# An antibody Fv against a bacterial PDZ domain-containing protein

One arginine stood out at this site. It sat on a strand of the target, a PDZ domain-containing protein from Pseudomonadota, and both chains of the starting antibody reached for it. Every structure and every verdict on binding here came from computation, with nothing measured in an experiment.

The target was: MLRFGSPARPARPWLGMYTSEAEQRLVVSGLAKGAPADSAGVQLGDVVLEIAGERVSGLADMLRKVWRLGSAGVEIPLTVARDTDVTRLTVRSANRSDFLKKPQLQ

The starting Fv was: VH: EVQLVESGGGLVQPGGSLRLSCAASGFTFSSYFMSWVRQAPGKGLEWVSLITDGGSDTYYADSVKGRFTISRDNSKNTLYLQMNSLRAEDTAVYYCAREPWSPGGDPNGVWGQGTLVTVSS VL: DIQMTQSPSSLSASVGDRVTITCQASQDIDKFLNWYQQKPGKAPKLLIYDATKLQTGVPSRFSGSGSGTDFTFTISSLQPEDIATYYCQQSHKTPETFGQGTKVEIK

Structure prediction before any mutation:
Amino acid sequence: MLRFGSPARPARPWLGMYTSEAEQRLVVSGLAKGAPADSAGVQLGDVVLEIAGERVSGLADMLRKVWRLGSAGVEIPLTVARDTDVTRLTVRSANRSDFLKKPQLQ
Amino acid sequence: EVQLVESGGGLVQPGGSLRLSCAASGFTFSSYFMSWVRQAPGKGLEWVSLITDGGSDTYYADSVKGRFTISRDNSKNTLYLQMNSLRAEDTAVYYCAREPWSPGGDPNGVWGQGTLVTVSS
Amino acid sequence: DIQMTQSPSSLSASVGDRVTITCQASQDIDKFLNWYQQKPGKAPKLLIYDATKLQTGVPSRFSGSGSGTDFTFTISSLQPEDIATYYCQQSHKTPETFGQGTKVEIK
């Protein structure tokens, strides 16, 4: 029925990671357990360097670059500095609402 | 046309120093991570060093750590490798390379033609 | 450091043959694997990035597959101009190590 109106807006990609700014760097300060970033191997203390090969200058800039890549489900290329290494990761983003509705399994 | 041109190679005695340069053209140099890769005569490729697009972070192979310094001047579109305390095993052709971009970006990996460094007594 | 093991170290094949080269990583590198072609006296040229993606301008006879630790590079129909040494490289984590190389010859 409603398919003849405007298409439903796609959900923005959600990673389930929290960052804080320290000395002009974005540092991963929290991860939602089992969320896309945690599942992709992002770790606490990772410094976010790039989203899809573009340098991020802050949290708002990071979010804009993530959202620009597509809708929920889109793969987010992430480059981090970890300890003494550069590490590249692929984060498969999600719909936050769908993730929060999932039943927990034992 | 994307181009990388290395210079500064030559013959040097052990313990000596050389500075390699890599002139970049045909692309937005400041948007790319850059690396140095070397190849000893008759041998395979060996990753040497990497620098982030803004130059704030640098990484080195253990074999060169403490002796080599990668740097860049984005205003001159130039990558550098300062090589100190050179050893015979540093003898190689040195290539500068534009890092293949992560998924979602410009995928053009590009290498220069290389510059030969010979470390010999 | 992540070790990259290429196989075979060399091969000889006829024009038109299908050629397959494998590359094994010592740990999971996801899809962050590049394939390079190096002709004698020349700089390496990127053919494939992210394990499967063809670099612009590279003929479609070249392909790559795999993820995790096991990767394959294929030339579907070997041409005379494909005589070269081929290298895999992981770009998952620095140092971005290379395989030992595979020398491909005609006949």
């Amino acid at each position: 029925m409603l398919r003849f109106g405007s298409p439903a807006r796609p959900a923005r990609p959600w990673l389930g990671m929290y960052t804080s700014e320290a000395e002009q760097r974005l540092v991963v300060s929290g991860l939602a357990k089992g969320a896309p970033a945690d599942s992709a191997g992002v770790q606490l203390g990772d410094v976010v360097l790039e989203i899809a090969g573009e340098r991020v200058s802050g949290l708002a800039d990071m979010l804009r670059k993530v959202w620009r890549l597509g809708s929920a489900g889109v793969e987010i290329p992430l480059t981090v500095a970890r300890d003494t290494d550069v590490t590249r990761l692929t984060v498969r983003s999600a719909n936050r609402s769908d993730f929060l509705k999932k039943p927990q399994l034992q | 046309e994307v181009q990388l041109v290395e210079s500064g190679g030559g013959l040097v005695q052990p313990g000596g120093s050389l500075r390699l340069s890599c002139a970049a053209s045909g692309f937005t140099f400041s948007s790319y991570f850059m690396s140095w890769v070397r190849q000893a005569p008759g041998k395979g490729l060996e990753w040497v060093s990497l620098i982030t697009d803004g130059g704030s972070d640098t990484y080195y192979a253990d074999s060169v750590k403490g002796r080599f310094t990668i740097s860049r001047d984005n205003s001159k579109n130039t990558l550098y490798l300062q090589m100190n305390s050179l050893r015979a095993e540093d003898t190689a052709v040195y290539y500068c390379a534009r890092e293949p971009w992560s998924p979602g970006g410009d995928p053009n990996g590009v290498w220069g033609q290389g510059t030969l460094v010979t470390v010999s007594s | 450091d992540i070790q990259m093991t290429q196989s075979p170290s060399s091969l000889s094949a006829s024009v038109g043959d299908r050629v397959t080269i494998t590359c094994q990583a010592s740990q999971d590198i996801d899809k962050f694997l590049n394939w390079y072609q190096q002709k004698p006296g020349k700089a390496p040229k990127l053919l494939i990035y992210d394990a499967t993606k063809l670099q612009t301008g590279v003929p479609s006879r070249f392909s790559g597959s795999g993820s995790g630790t096991d990767f394959t590079f294929t030339i579907s129909s070997l041409q005379p101009e494909d005589i070269a040494t081929y290298y895999c490289q992981q770009s998952h984590k620095t140092p971005e190590t290379f395989g030992q190389g595979t020398k491909v010859e005609i006949k």

I'll mark binder residues HC for the heavy chain and LC for the light chain, and residues without either label are the target's. Numbering runs sequentially along each chain rather than by an antibody scheme.

That arginine, Arg88, formed salt bridges with HC Glu99 and LC Glu96. LC His92 and LC Thr94 hydrogen-bonded to the backbone of its strand, at Arg88 and Val86. Farther out, HC Asp53 paired with Arg55, and HC Asp57 with Arg25.

## Around the Arg88 strand

Variant 1 combined LC K31L and LC F32E in CDR-L1 with LC S91Q in CDR-L3. Predicted affinity turned out far lower than for the parent, meaning the best design so far. In that parent, LC Lys31 paired with Glu75, LC Phe32 lay against Arg88 and Leu89, and the LC Ser91 backbone bonded to Arg88. The variant could not be placed reliably. Giving up a charge pair and an aromatic face together may have been too costly, and the starting design stayed.

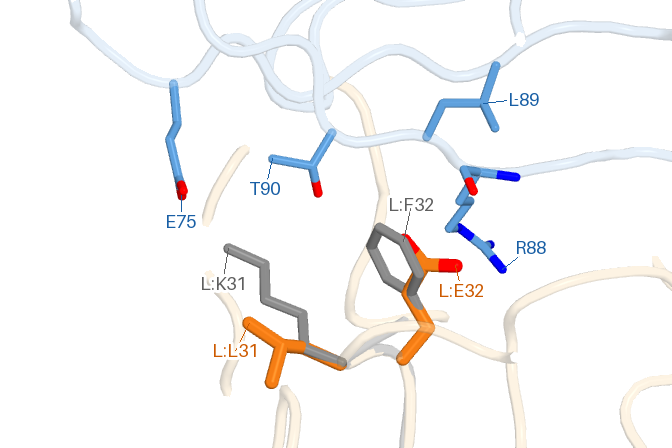
LC F32E and LC K31L are laid onto the parent's pose near Glu75, Arg88 and Leu89, with old side chains gray, new ones orange and target residues blue. Here and below, any dashes link polar atoms that lie close in one sampled model; the description keeps to bonds found in a majority of the models.

Variant 2 carried HC Y59W in CDR-H2, HC P103R in CDR-H3 and LC S91F. Relative to the parent, it was predicted to bind better. LC Phe91 kept the backbone bond to Arg88 and added packing against it, a contact that suits an aromatic ring. HC Trp59 still covered Asp85 and Val86 but left Thr84. HC Arg103 only brushed Ala52 and Gly53, whereas the proline had rested on Pro77. Elsewhere, HC Leu50 reached Val86 and HC Phe33 lost Thr79. The new ring was a plausible contributor, though no edit was isolated. All three went forward in the new parent.

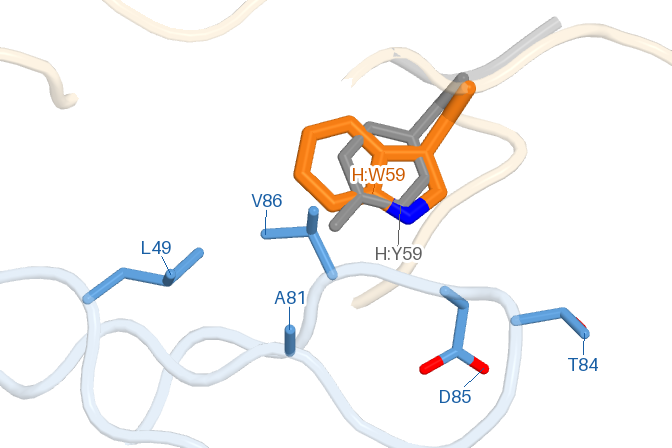
HC Y59W is shown with Thr84, Asp85 and Val86.

Variant 3 made HC F33Y in CDR-H1, LC F32Y and LC T94I. Under these edits, modelled affinity moved sharply downward, and they were dropped. HC Phe33 had leaned on Leu49 and Glu50, LC Phe32 on Arg88 and Leu89, and LC Thr94 had bonded to the Val86 backbone. No dependable pose emerged. Isoleucine lacks threonine's hydroxyl, which offered one possible explanation.

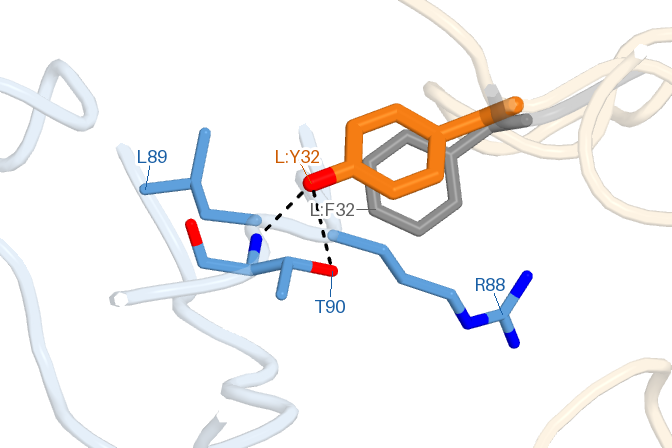
LC F32Y is shown beside Arg88, Leu89 and Thr90.

Variant 4 brought HC W59Y, HC G104P and LC T94D. In their presence, computed binding appeared greatly diminished, so the parent stood. HC Trp59 had covered Asp85 and Val86, while HC Gly104 had no lasting contact, and the new arrangement was too uncertain to read. Proline might have constrained CDR-H3, or an aspartate replacing LC Thr94 might have disturbed the bonds to Val86.

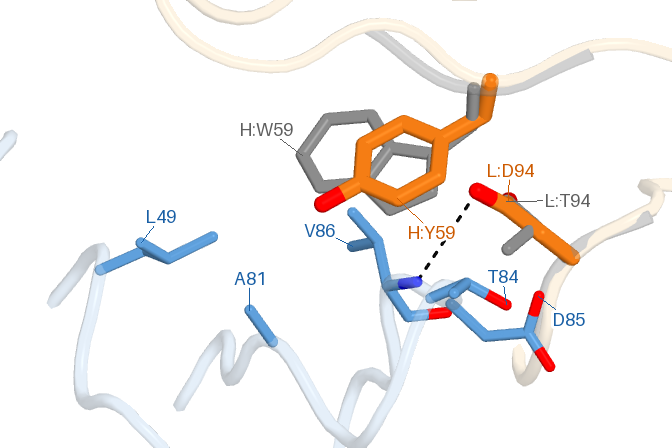
HC W59Y and LC T94D are shown with Thr84, Asp85 and Val86.

## The Arg55 loop and the facing CDRs

Variant 5 was HC D53L alone, in CDR-H2. The change hurt predicted binding badly and was discarded. Leucine could not replace the aspartate's salt bridge to Arg55, and the binder found no trustworthy position. This suggested that the negative charge helped anchor the heavy chain.

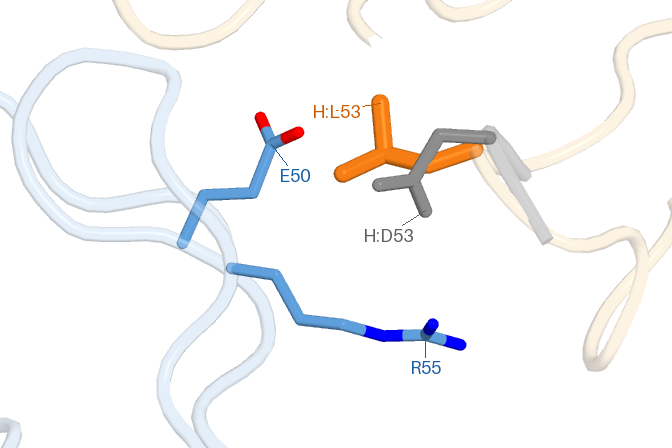
HC D53L is laid onto the parent's pose near Glu50 and Arg55.

Variant 6 tried HC S102Y in CDR-H3. Expected affinity turned out about the same, and serine stayed. It had grazed Gly53, and tyrosine merely grazed Ala52 and Pro77, so the larger ring apparently found little to hold.

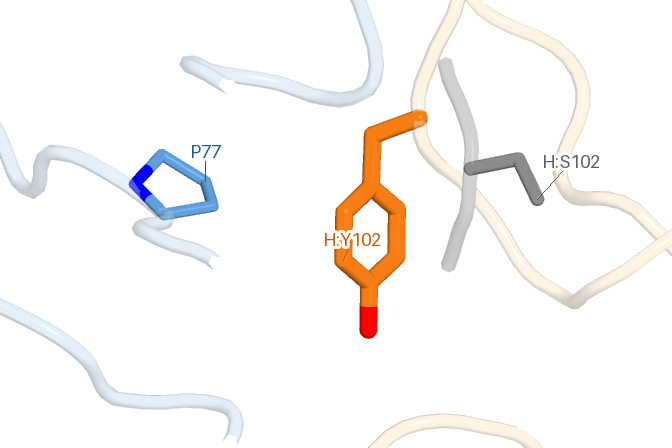
HC S102Y is shown near Pro77, with the parent laid onto the new pose.

Variant 7 joined HC G54K, LC K93E and LC T94Y. Relative to the parent, it was predicted to bind far worse and was set aside. HC Gly54 had just reached Arg55, LC Lys93 had lain against Asp85 and Thr87, and LC Thr94 had held Val86. Without a reliable pose, I could only suspect repulsion from lysine near Arg55 or glutamate near Asp85, or the loss of that threonine again.

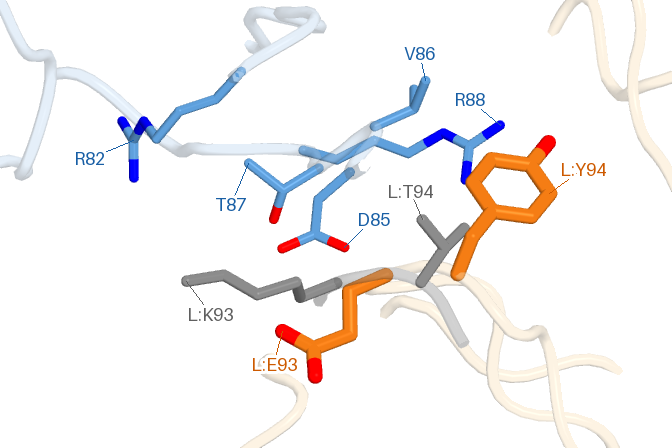
LC T94Y and LC K93E are shown with Arg82, Asp85, Val86 and Thr87.

Variant 8 made HC D53Y, HC W101I and HC R103L. Modelled affinity moved downward, and none was kept. HC Tyr53 exchanged the salt bridge for packing on Glu50 and Arg55 and a hydrogen bond to the Leu49 backbone. HC Trp101 had covered Pro77 and Arg88, but isoleucine only skimmed Gly53 and Arg88. HC Leu103 replaced faint loop contacts with packing on Pro77. The gains seemingly could not repay the lost charge pair and large ring.

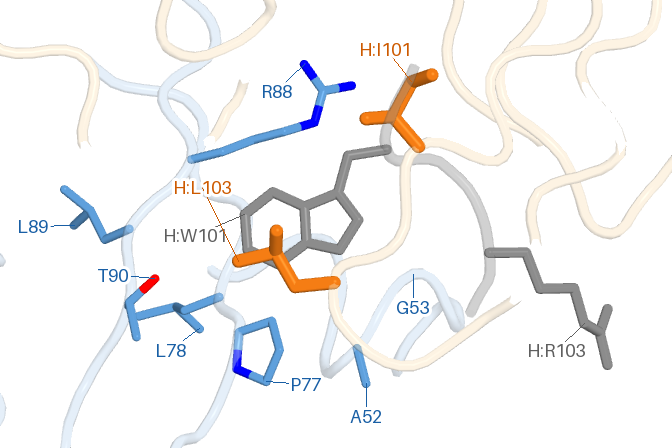
HC W101I and HC R103L are shown with Gly53, Pro77 and Arg88.

## Side chains across the strands

Variant 9 was LC K93G, in CDR-L3. With glycine there, computed binding appeared diminished, and lysine stayed. Although close to the like-charged Arg82, lysine had packed against Asp85 and Thr87, while glycine scarcely reached Val86 and Thr87. A new hydrogen bond from LC Thr94 to Asp85 did not compensate. Lost packing or a looser loop could have been responsible.

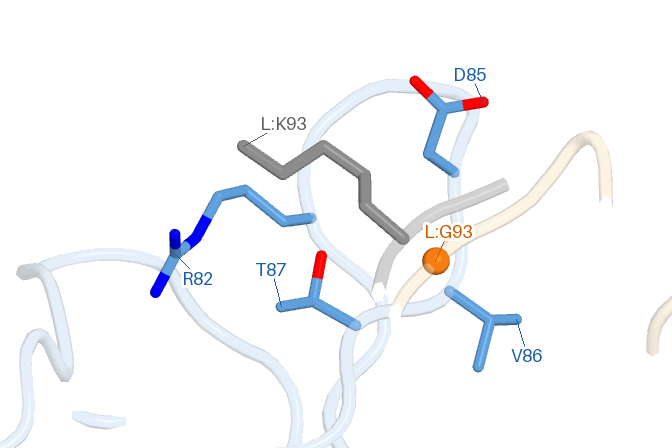
LC K93G is shown among Arg82, Asp85, Val86 and Thr87.

Variant 10 combined HC S56A, LC F32M and LC F91I. The changes hurt predicted binding and were left behind. HC Ala56 brushed Arg25, where serine had made no steady contact. LC Met32 kept the packing on Arg88 and Leu89. LC Ile91 retained its backbone bond to Arg88 but no longer packed against it. That fitted a preference for aromatic rings around this arginine, without proving one.

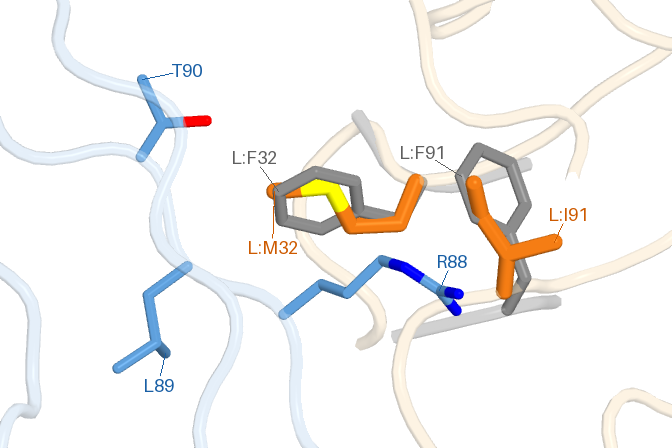
LC F32M and LC F91I are shown beside Arg88, Leu89 and Thr90.

Variant 11 tested HC F33V. Expected affinity turned out lower, so phenylalanine remained. Its ring had spanned Leu49 and Glu50, whereas valine hardly met Glu50. Valine was probably too short, and a new bond from HC Trp59 to the Thr84 backbone did not make up the difference.

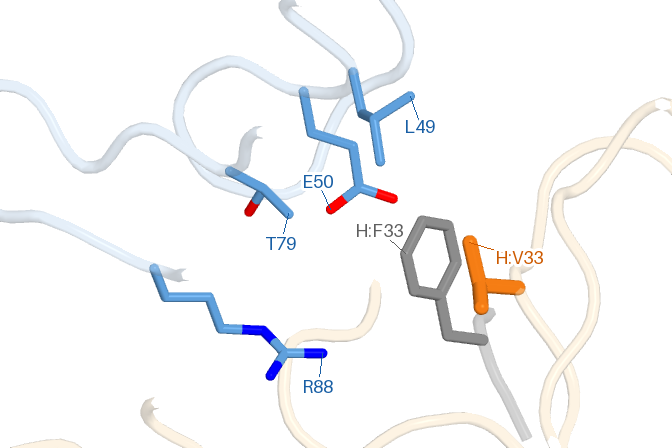
HC F33V is shown with Leu49, Glu50 and Thr79.

## The surface under the heavy chain

Variant 12 made HC G54L in CDR-H2. Relative to the parent, it was predicted to bind better. Glycine had made only glancing contact with Arg55, and leucine settled against it, plausibly using the nonpolar stretch of the arginine side chain. This variant became the parent.

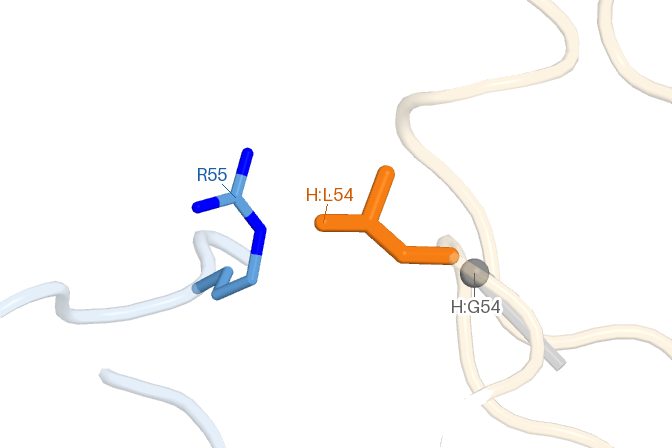
HC G54L is shown beside Arg55.

Variant 13 was the reversal HC W59Y. Modelled affinity hardly moved, and tryptophan stayed. Tyrosine kept Asp85 and Val86 and added Thr84, while HC Leu50 lost Val86. Either ring seemed to serve, hinting that variants 2 and 4 owed their outcomes to their other edits.

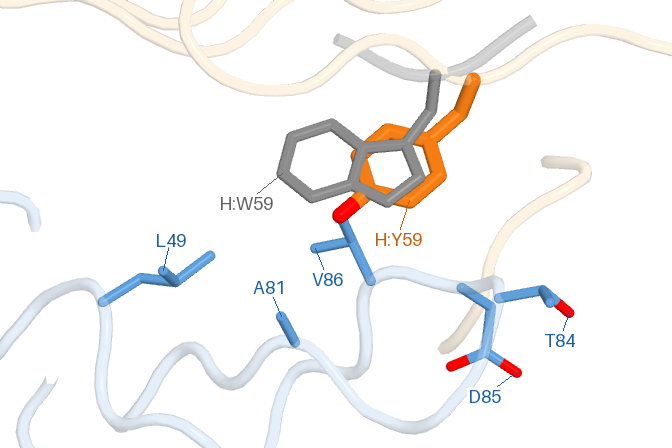
HC W59Y is shown with Thr84, Asp85 and Val86.

Variant 14 carried HC S31L, HC F33Y and LC K31L. In their presence, computed binding appeared much diminished, and the parent was retained. HC Leu31 grazed Gly53, as serine had. HC Tyr33 kept Glu50 but lost Leu49, and LC Leu31 gave up the Glu75 salt bridge with nothing in return. Either loss could have mattered, even though HC Asp53 no longer sat close to the like-charged Glu50.

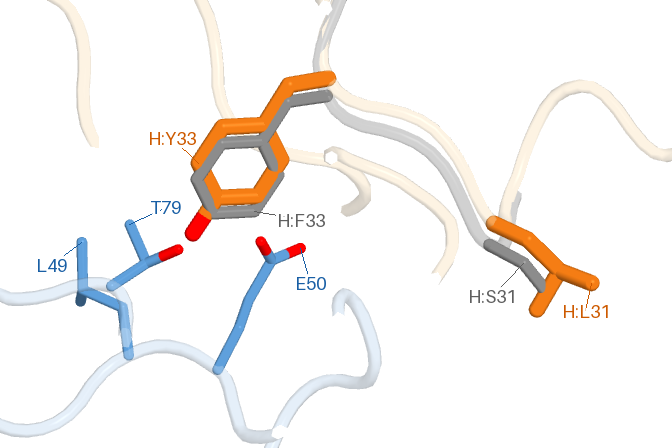
HC F33Y and HC S31L are shown with Leu49, Glu50 and Thr79.

Variant 15 combined HC D57F, HC W59Y and HC R103G. The changes helped predicted binding, and all were kept. HC Phe57 traded a salt bridge with Arg25 for packing across Arg25, Val47, Leu49 and Ala81, a largely hydrophobic patch suited to a ring. HC Tyr59 held Asp85 and Val86, added Thr84, and hydrogen-bonded to the backbones of Arg82 and Asp85.

HC Arg103 had by then been resting on Gly53 and Glu54, and glycine instead bonded to Gly53, backbone to backbone. Further hydrogen bonds linked HC Ser30 to Arg55, HC Pro100 to Arg88 and HC Ser102 to Glu50, while HC Leu50 lost Val86. The heavy-chain loops may have seated more closely, but no single edit could take the credit.

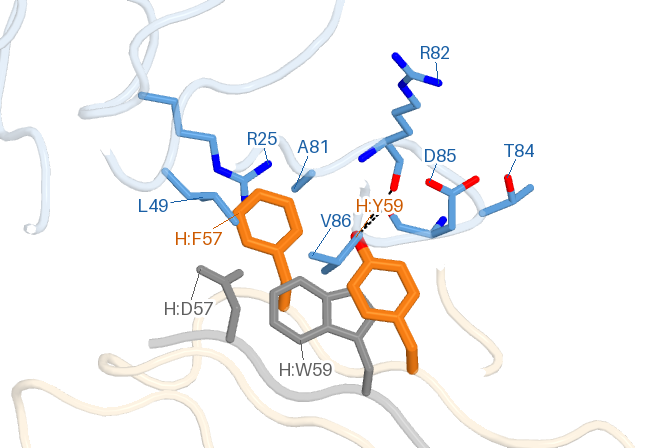
HC W59Y and HC D57F are shown with Arg25, Leu49, Ala81, Arg82 and Asp85.

## The whole interface

Variant 15 was the best design overall, with far better predicted binding than the start. It carried HC G54L, HC D57F, HC P103G and LC S91F, and HC position 59 had returned to tyrosine.

Its sequence was: VH: EVQLVESGGGLVQPGGSLRLSCAASGFTFSSYFMSWVRQAPGKGLEWVSLITDLGSFTYYADSVKGRFTISRDNSKNTLYLQMNSLRAEDTAVYYCAREPWSGGGDPNGVWGQGTLVTVSS VL: DIQMTQSPSSLSASVGDRVTITCQASQDIDKFLNWYQQKPGKAPKLLIYDATKLQTGVPSRFSGSGSGTDFTFTISSLQPEDIATYYCQQFHKTPETFGQGTKVEIK

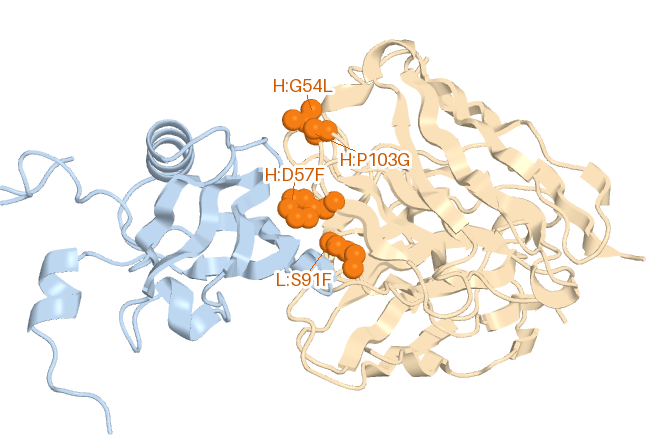
The final complex is shown with the target pale blue, the binder pale orange and the side chains that differ from the start as orange spheres.

So what did this target want? Around Arg88, the predictions favored designs with acids at HC 99 and LC 96, neither of which was varied, and aromatic rings at HC 101, LC 32 and LC 91. Along that strand, they favored keeping the backbone bonds of LC His92 and LC Thr94, with lysine over glycine at LC 93. At Arg55, they favored HC Asp53 for charge beside HC Leu54 for packing. The best model also had phenylalanines at HC 33 and HC 57 over Leu49, an aromatic ring at HC 59, and glycine at HC 103 against the Gly53 loop.

The predictions argued against removing the charge at HC 53 or shrinking HC 33 or LC 93. Every variant that replaced LC Thr94 or LC Lys31, or put tyrosine at HC 33, also fared far worse, although those edits were only ever tried alongside others.